Interviewer: A lysine stands out from one helix of this site, its charged tip among exposed leucine and isoleucine side chains. The target is a bacterial F420-non-reducing hydrogenase iron-sulfur subunit D domain-containing protein, and the binder is a nanobody.

Target sequence: MDIRKRSLALFYCQNVPQSGIKQRQGLEKLYGPSIKLFPLPCSGRLEPLHLLRALEEFADAAYVVTCPEGACRYFEGNLRARKRVELARKIIASIGLEEDRVGIVMNEKERQKSLADFAKELMSRVSGLRPSPVLRPRTGFEDPERKQGDKL

Starting nanobody: QVQLVESGGGLVQAGGSLRLSCAASGFTSGFYVMAWYRQAPGKEREWVAAIITDSGRTRYADSVKGRFTISRDNAKNTVYLQMNSLKPEDTAVYYCNVLELINPDDYGDYWGQGTQVTVSA

Predicted starting complex, target first:
């Protein structure tokens, strides 16, 4: 049994319900170092580098929650975010990582979920991933030039 | 416009070596990832190795680690795969892949035609 918790970088549109500073702080307290939360003014501000940097530095998975319908320029912002997530998925696949370490969750029209709801769902999903081979523990030695090429 | 041309495949005995080349043209200096994949008959395509252009960092599949080396000649826009200690299990068509970052909203995903590598017992 692998007792090490998987980690999630969660990028989210700040218009997601119940996503203010207090709710973010509460989630960070609840999940501890297993989650990092990154508010975006809207989904269209996401860049692929945000996702890749998170995977390189600390996260087993990086996910984006889109703006709810009516909160911003829904079609353009969400379309842009989908394309950028797809680029990030292609990049990690090209270096041998599972594509499902990067994803996007569309804010559904039918019932809007809170930030806590998305976090709970995604943390459960991430728990099924194998530990990222890119995230190496620092065990008393660090190669400044990364000659082995095990990282992004 | 964009072209990838693989070369260097062939027939080799187990324990031997081959060097694959992938000459890339029609790209800007903004390549992000250059990779090798392989596909044996009846099997799914398998990622083998990659090199990240901005850092020079490399990664390898566990099955080839220590035997294969990926490298890049930036001046010639060419990526190489040095394959040593070849095994019959390495027999496959090898494909060069380039993922080109065009802008944050778009990318190019380009594949060569493949080069056959056959390793006899």
């Amino acid at each position: 049994m692998d007792i090490r918790k998987r980690s999630l970088a969660l990028f989210y549109c700040q218009n997601v319900p119940q996503s203010g500073i207090k709710q973010r702080q509460g989630l960070e307290k609840l999940y501890g170092p297993s989650i990092k939360l990154f508010p975006l003014p809207c989904s269209g501000r996401l860049e692929p580098l945000h996702l890749l940097r998170a995977l390189e530095e600390f996260a087993d998975a990086a996910y984006v929650v889109t703006c709810p319908e009516g909160a911003c320029r829904y079609f353009e912002g969400n379309l842009r975010a989908r394309k950028r997530v797809e680029l990030a998925r292609k990049i990690i696949a090209s270096i041998g990582l599972e594509e499902d370490r990067v994803g996007i969750v569309m804010n559904e029209k039918e019932r809007q979920k809170s930030l806590a709801d998305f976090a709970k769902e995604l943390m459960s999903r991430v728990s099924g991933l194998r530990p990222s081979p890119v995230l190496r523990p620092r065990t008393g030695f660090e190669d400044p030039e990364r000659k082995q090429g095990d990282k992004l | 416009q964009v072209q990838l041309v693989e070369s260097g495949g062939g027939l080799v005995q187990a324990g031997g070596s081959l060097r694959l080349s992938c000459a890339a043209s029609g790209f800007t200096s903004g390549f992000y990832v250059m990779a090798w994949y392989r596909q044996a008959p009846g099997k799914e395509r398998e990622w083998v190795a990659a090199i990240i252009t901005d850092s020079g960092r490399t990664r390898y599949a566990d099955s080839v680690k220590g035997r294969f080396t990926i490298s890049r000649d930036n001046a010639k826009n060419t990526v190489y795969l040095q394959m040593n200690s070849l095994k019959p299990e390495d027999t496959a068509v090898y494909y060069c892949n380039v993922l080109e970052l065009i802008n944050p909203d778009d990318y190019g995903d380009y594949w060569g035609q493949g080069t056959q590598v056959t390793v006899s017992a």

Numbering runs sequentially along each chain, with no antibody scheme. How do the two meet?

Designer: Every structure and binding effect here is computed, and none is measured. The lysine is target K90, which forms a salt bridge with binder D109. The binder's CDR3 residues L99, L101 and Y107 cover target L87, K90 and I91, while its D105 pairs with target R84. Binder V33, W47, I52 and R59 gather around target I95 at the helix end, and binder R57 pairs with target E56. Each variant is compared with the parent, the best design so far.

Interviewer: How would you classify the effect of V33I+P104Q on binding?

Designer: Increased, in the prediction. In CDR1, the longer I33 keeps valine's contacts with target S94 and I95 and adds I91. In CDR3, proline only grazes the target, whereas Q104 lies against its E47 and P48. Binder L101 loses target L87, but the added reach may outweigh that. Neither mutation can be credited alone, and both enter the parent.

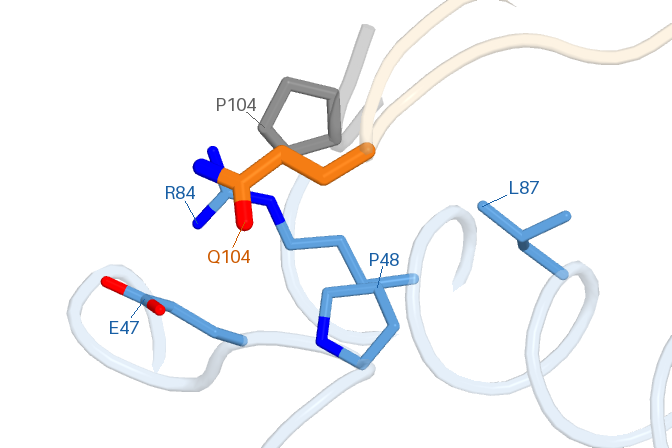
P104Q beside target E47, P48, R84 and L87, with the old side chain gray, the new one orange and target residues blue. Only one of the repeated predictions is pictured each time, with dashes for its possible hydrogen bonds; the discussion ignores those that don't recur across predictions.

Interviewer: Would A35K+L99V+D105E hurt how the binder sticks?

Designer: Yes, it's predicted to hurt badly. In the parent, A35 in CDR1 just brushes target S94, L99 rests against K90, I91 and S94, and D105 pairs with R84. The variant has no reliable placement, so there are no new contacts to read. A long, charged lysine may crowd the space at 35, or valine may fall short at 99. The parent stays.

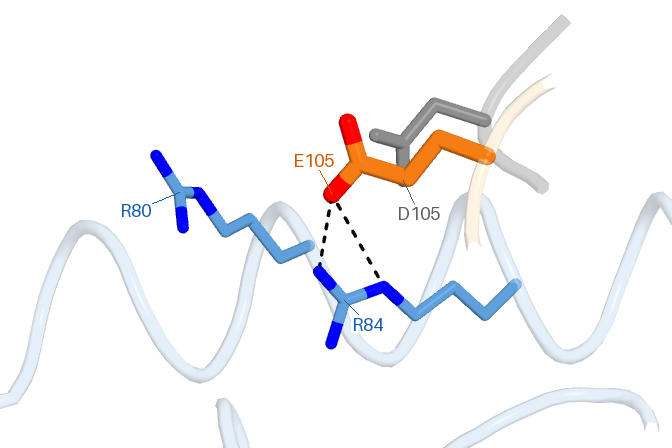
D105E with target R80 and R84.

Interviewer: Any binding benefit from R59G+Y107I?

Designer: None, it's a large predicted liability. Glycine gives up the hydrogen bond from CDR2's R59 to the backbone of target I95. Isoleucine at 107 keeps target L87 but trades K90 for I91. The binder settles differently, with its F31 meeting target L49 and L52, its A50 meeting I95 and its I33 leaving S94. The gains apparently don't cover the losses.

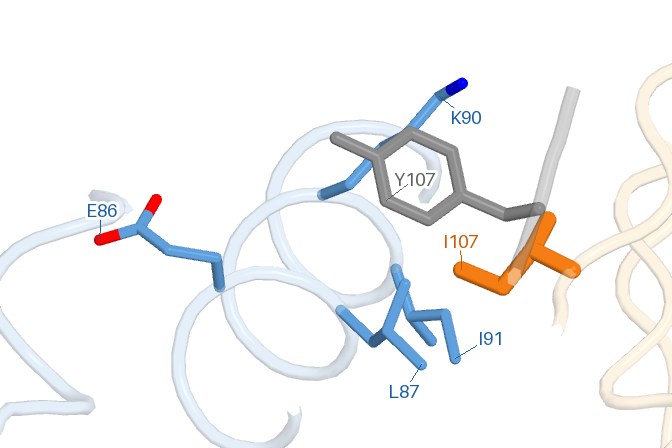
Y107I with target E86, L87, K90 and I91.

Interviewer: Verdict on A35T+L99N+Y107E?

Designer: Strongly detrimental, as modelled. No trustworthy complex emerges. Threonine adds bulk near target S94, and the leucine and tyrosine that covered L87, K90 and I91 become polar. I infer that this patch prefers nonpolar cover, though the three mutations can't be separated.

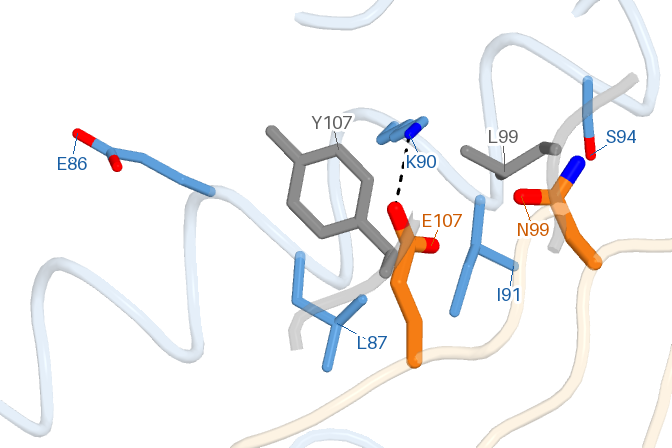
Y107E and L99N with target E86, L87, K90, I91 and S94.

Interviewer: Is binding increased, decreased or unchanged with L99Y+Y107D?

Designer: Sharply decreased, by prediction, and again the docking is too uncertain to interpret. Tyrosine may be too big for leucine's place against target K90, I91 and S94. Aspartate could in principle pair with K90, but it can't cover L87 as a ring does. Both are dropped.

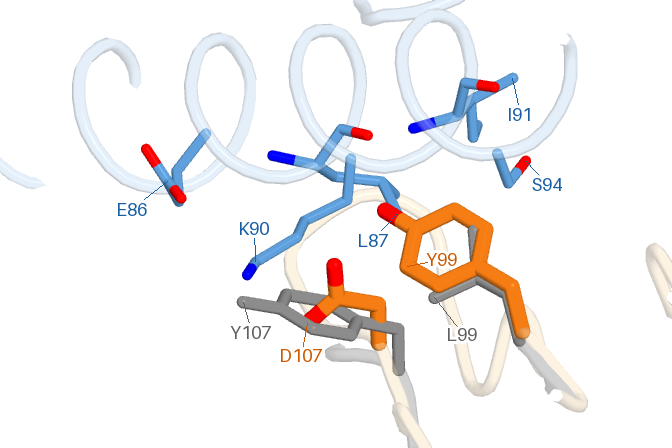
L99Y and Y107D laid onto the parent's pose, with target E86, L87, K90, I91 and S94.

Interviewer: Would D105N weaken binding?

Designer: No, the prediction shows no real effect. The salt bridge to target R84 becomes a hydrogen bond. Asparagine is about the size of aspartate and can still accept a bond from arginine, so the charge seems dispensable at this length. The parent keeps D105.

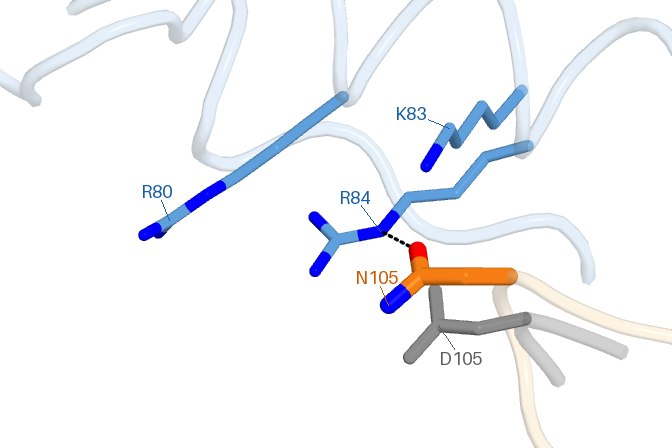
D105N with target R80, K83 and R84.

Interviewer: Anything to gain from Y32L+D109I?

Designer: No predicted benefit, and no harm. CDR1 position 32 has no lasting contact in either parent or variant. In CDR3, I109 replaces the salt bridge to target K90 with packing, plausible because lysine has a long hydrocarbon stem. Binder L101 switches from target I91 to L87, and R59 loses its packing against I95. It looks like an even trade and isn't carried forward.

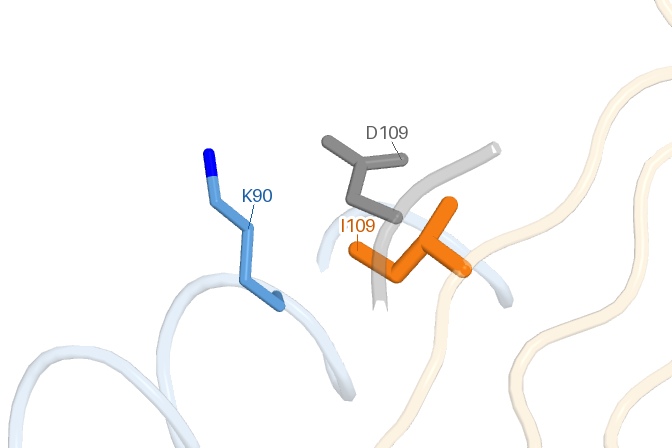
D109I with target K90.

Interviewer: And the verdict on D105E alone?

Designer: Beneficial, in the prediction. Glutamate keeps the salt bridge with target R84 and also lies along R80, K83 and R84. Since removing the charge made little difference, the extra carbon's reach into this basic cluster is the likely advantage. It also suggests that the trouble in A35K+L99V+D105E came from the other mutations. E105 joins the parent.

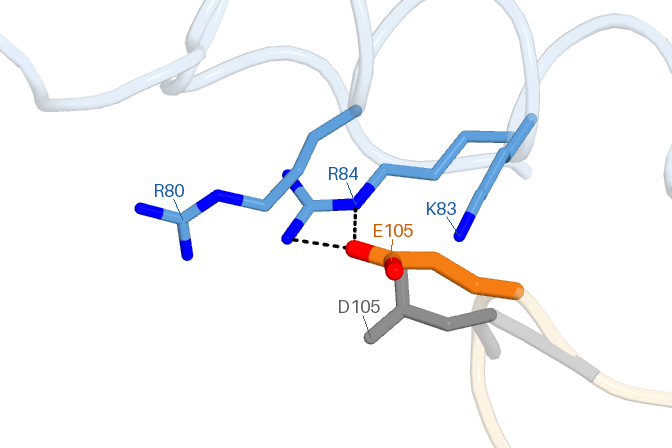
D105E with target R80, K83 and R84.

Interviewer: How does N97D+L99A+L101Y classify?

Designer: Predicted binding is greatly decreased. All three are in CDR3. D97 comes just within range of target K90 and S94, where asparagine had no regular contact. Y101 adds L87 to leucine's contact with I91. But A99 loses I91 and only skims K90 and S94. I suspect that gap, since every variant replacing L99 fares poorly, although none changes it alone.

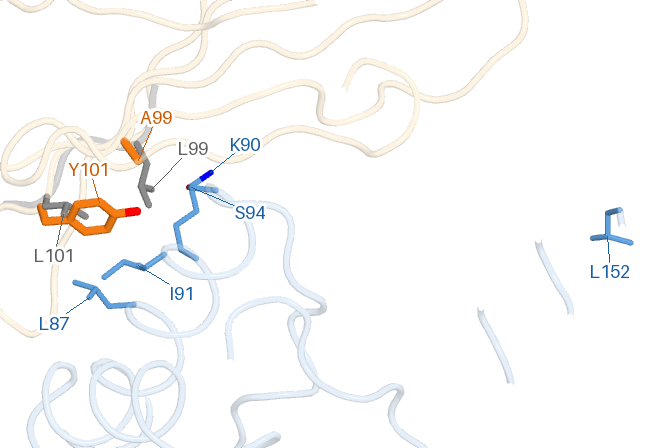
L101Y and L99A with target L87, K90, I91, S94 and L152.

Interviewer: Would R59E+Y107N hurt?

Designer: Yes, it's predicted to hurt. Glutamate can't donate arginine's hydrogen bond to the backbone of target I95. N107 still touches L87 and K90 and even hydrogen bonds to K90, but binder D109 loses its salt bridge to that lysine. One polar gain comes with two polar losses, which may explain the drop. The parent stands.

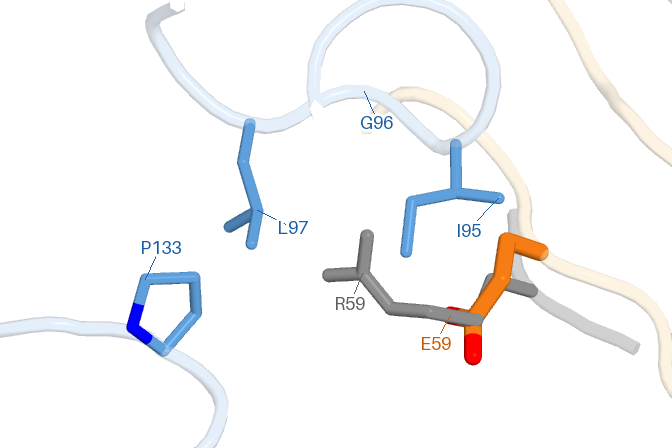
R59E with target I95, G96, L97 and P133.

Interviewer: Any benefit from D54N+S55T+T58A?

Designer: Neither benefit nor harm is expected. In CDR2, position 54 stays clear of the target, and 55 loses a faint contact with target D150. A58 gains a backbone-to-backbone hydrogen bond with G149 in the target's tail, which seems to count for little. None is kept.

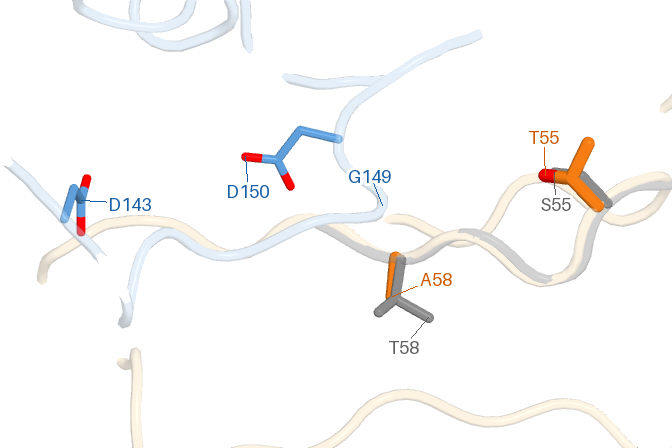
T58A and S55T with target D143, G149 and D150.

Interviewer: Verdict on M34V+L101I+D109I?

Designer: Beneficial, as computed. The binder adjusts its position, and I101 touches both target L87 and I91, where leucine reached only I91. I109 again exchanges the K90 salt bridge for packing. Position 34 in CDR1 has no consistent target contact before or after, so any effect is probably indirect. Fuller cover of the nonpolar patch is a reasonable explanation, but no mutation is isolated. All three enter the parent.

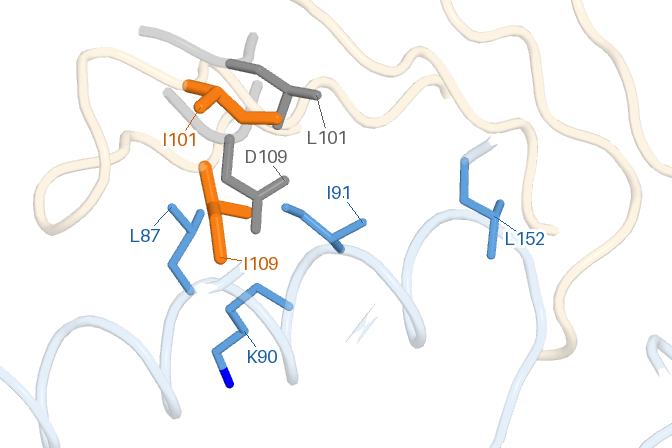
L101I and D109I with target L87, K90, I91 and L152.

Interviewer: How would you classify S55D?

Designer: Predicted binding is essentially unchanged. Neither side chain engages the target, so the new charge has no partner there. The binder moves, bringing its R59 against target I95 and V134 to no evident advantage. S55 stays.

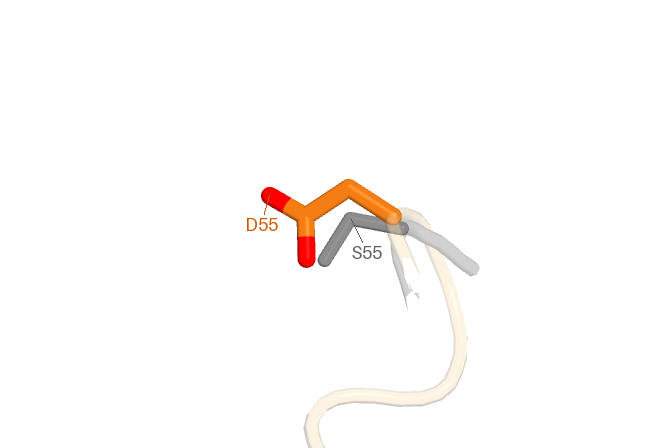
S55D, with no target residue near enough to be drawn.

Interviewer: Would I33L hurt?

Designer: No, likely no real effect on predicted binding. Leucine keeps target S94 but loses I91 and I95, so the contacts don't explain the tie. It cautions against giving I33 the credit for the gain from V33I+P104Q. The parent keeps isoleucine.

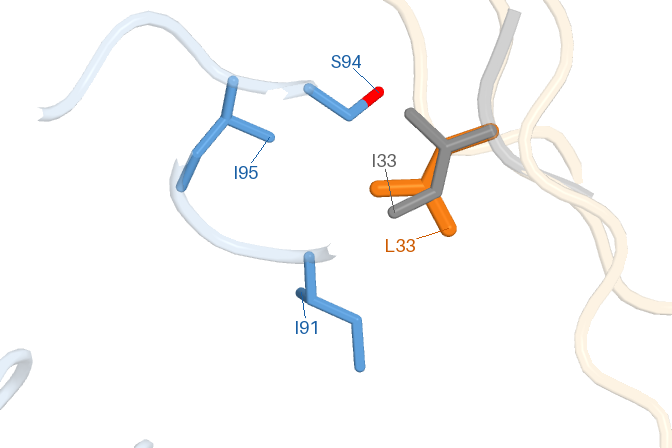
I33L with target I91, S94 and I95.

Interviewer: Any benefit from Y107K?

Designer: None, it's a severe predicted liability. Tyrosine lies across target E86, L87 and K90, while lysine holds on to nothing. The binder repositions, and although its D106 picks up a salt bridge with K90, its Q104 loses E47 and P48 and its E105 stops packing against R80. Repulsion from K90 could contribute, but variants with nonpolar, neutral and acidic replacements also suffer, so the missing ring is the likelier common cause.

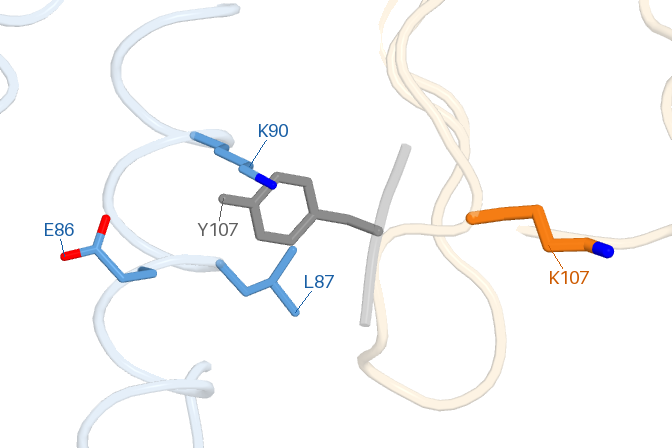
Y107K with target E86, L87 and K90.

Interviewer: Which design comes out best overall?

Designer: The one carrying V33I+M34V+L101I+P104Q+D105E+D109I. Its predicted binding is far better than the start's, and the interface is modelled with confidence.

Final nanobody: QVQLVESGGGLVQAGGSLRLSCAASGFTSGFYIVAWYRQAPGKEREWVAAIITDSGRTRYADSVKGRFTISRDNAKNTVYLQMNSLKPEDTAVYYCNVLEIINQEDYGIYWGQGTQVTVSA

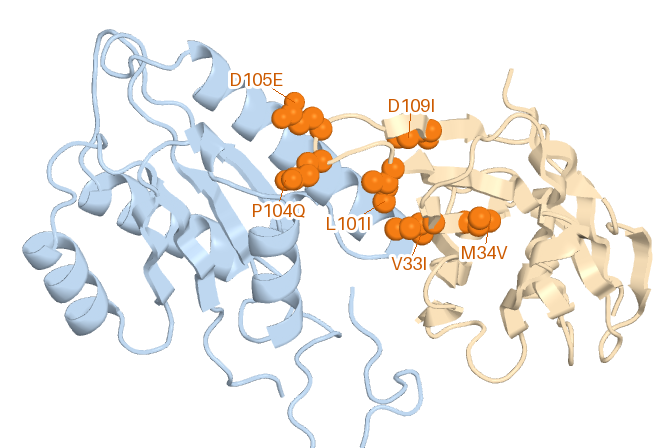
The final complex, with the target pale blue, the binder pale orange and side chains that differ from the start as orange spheres.

Interviewer: So what does this target want from a binder?

Designer: The predictions favor close, mostly nonpolar cover of target L87, K90 and I91. That means tyrosine at binder 107, leucine at 99 and an aliphatic side chain such as isoleucine at 101. Binder 109 can meet K90 with either an acid or isoleucine. Beside that patch, they favor glutamate at 105, long enough to form salt bridges with both target R80 and R84 in the final design, while binder Q104 reaches E47 and P48.

At the helix end, isoleucine or leucine serves at binder 33. Binder W47 and R59 hydrogen bond to the backbone of target S94 and I95, respectively, binder I52 rests against I95, and R57 pairs with target E56. Of these four, only R59 is varied.

The predictions argue most directly against replacing Y107. They also discourage changing L99, removing R59 or enlarging A35, though that evidence comes only from combined mutations. The changes tried at binder 54, 55 and 58 offer no expected gain.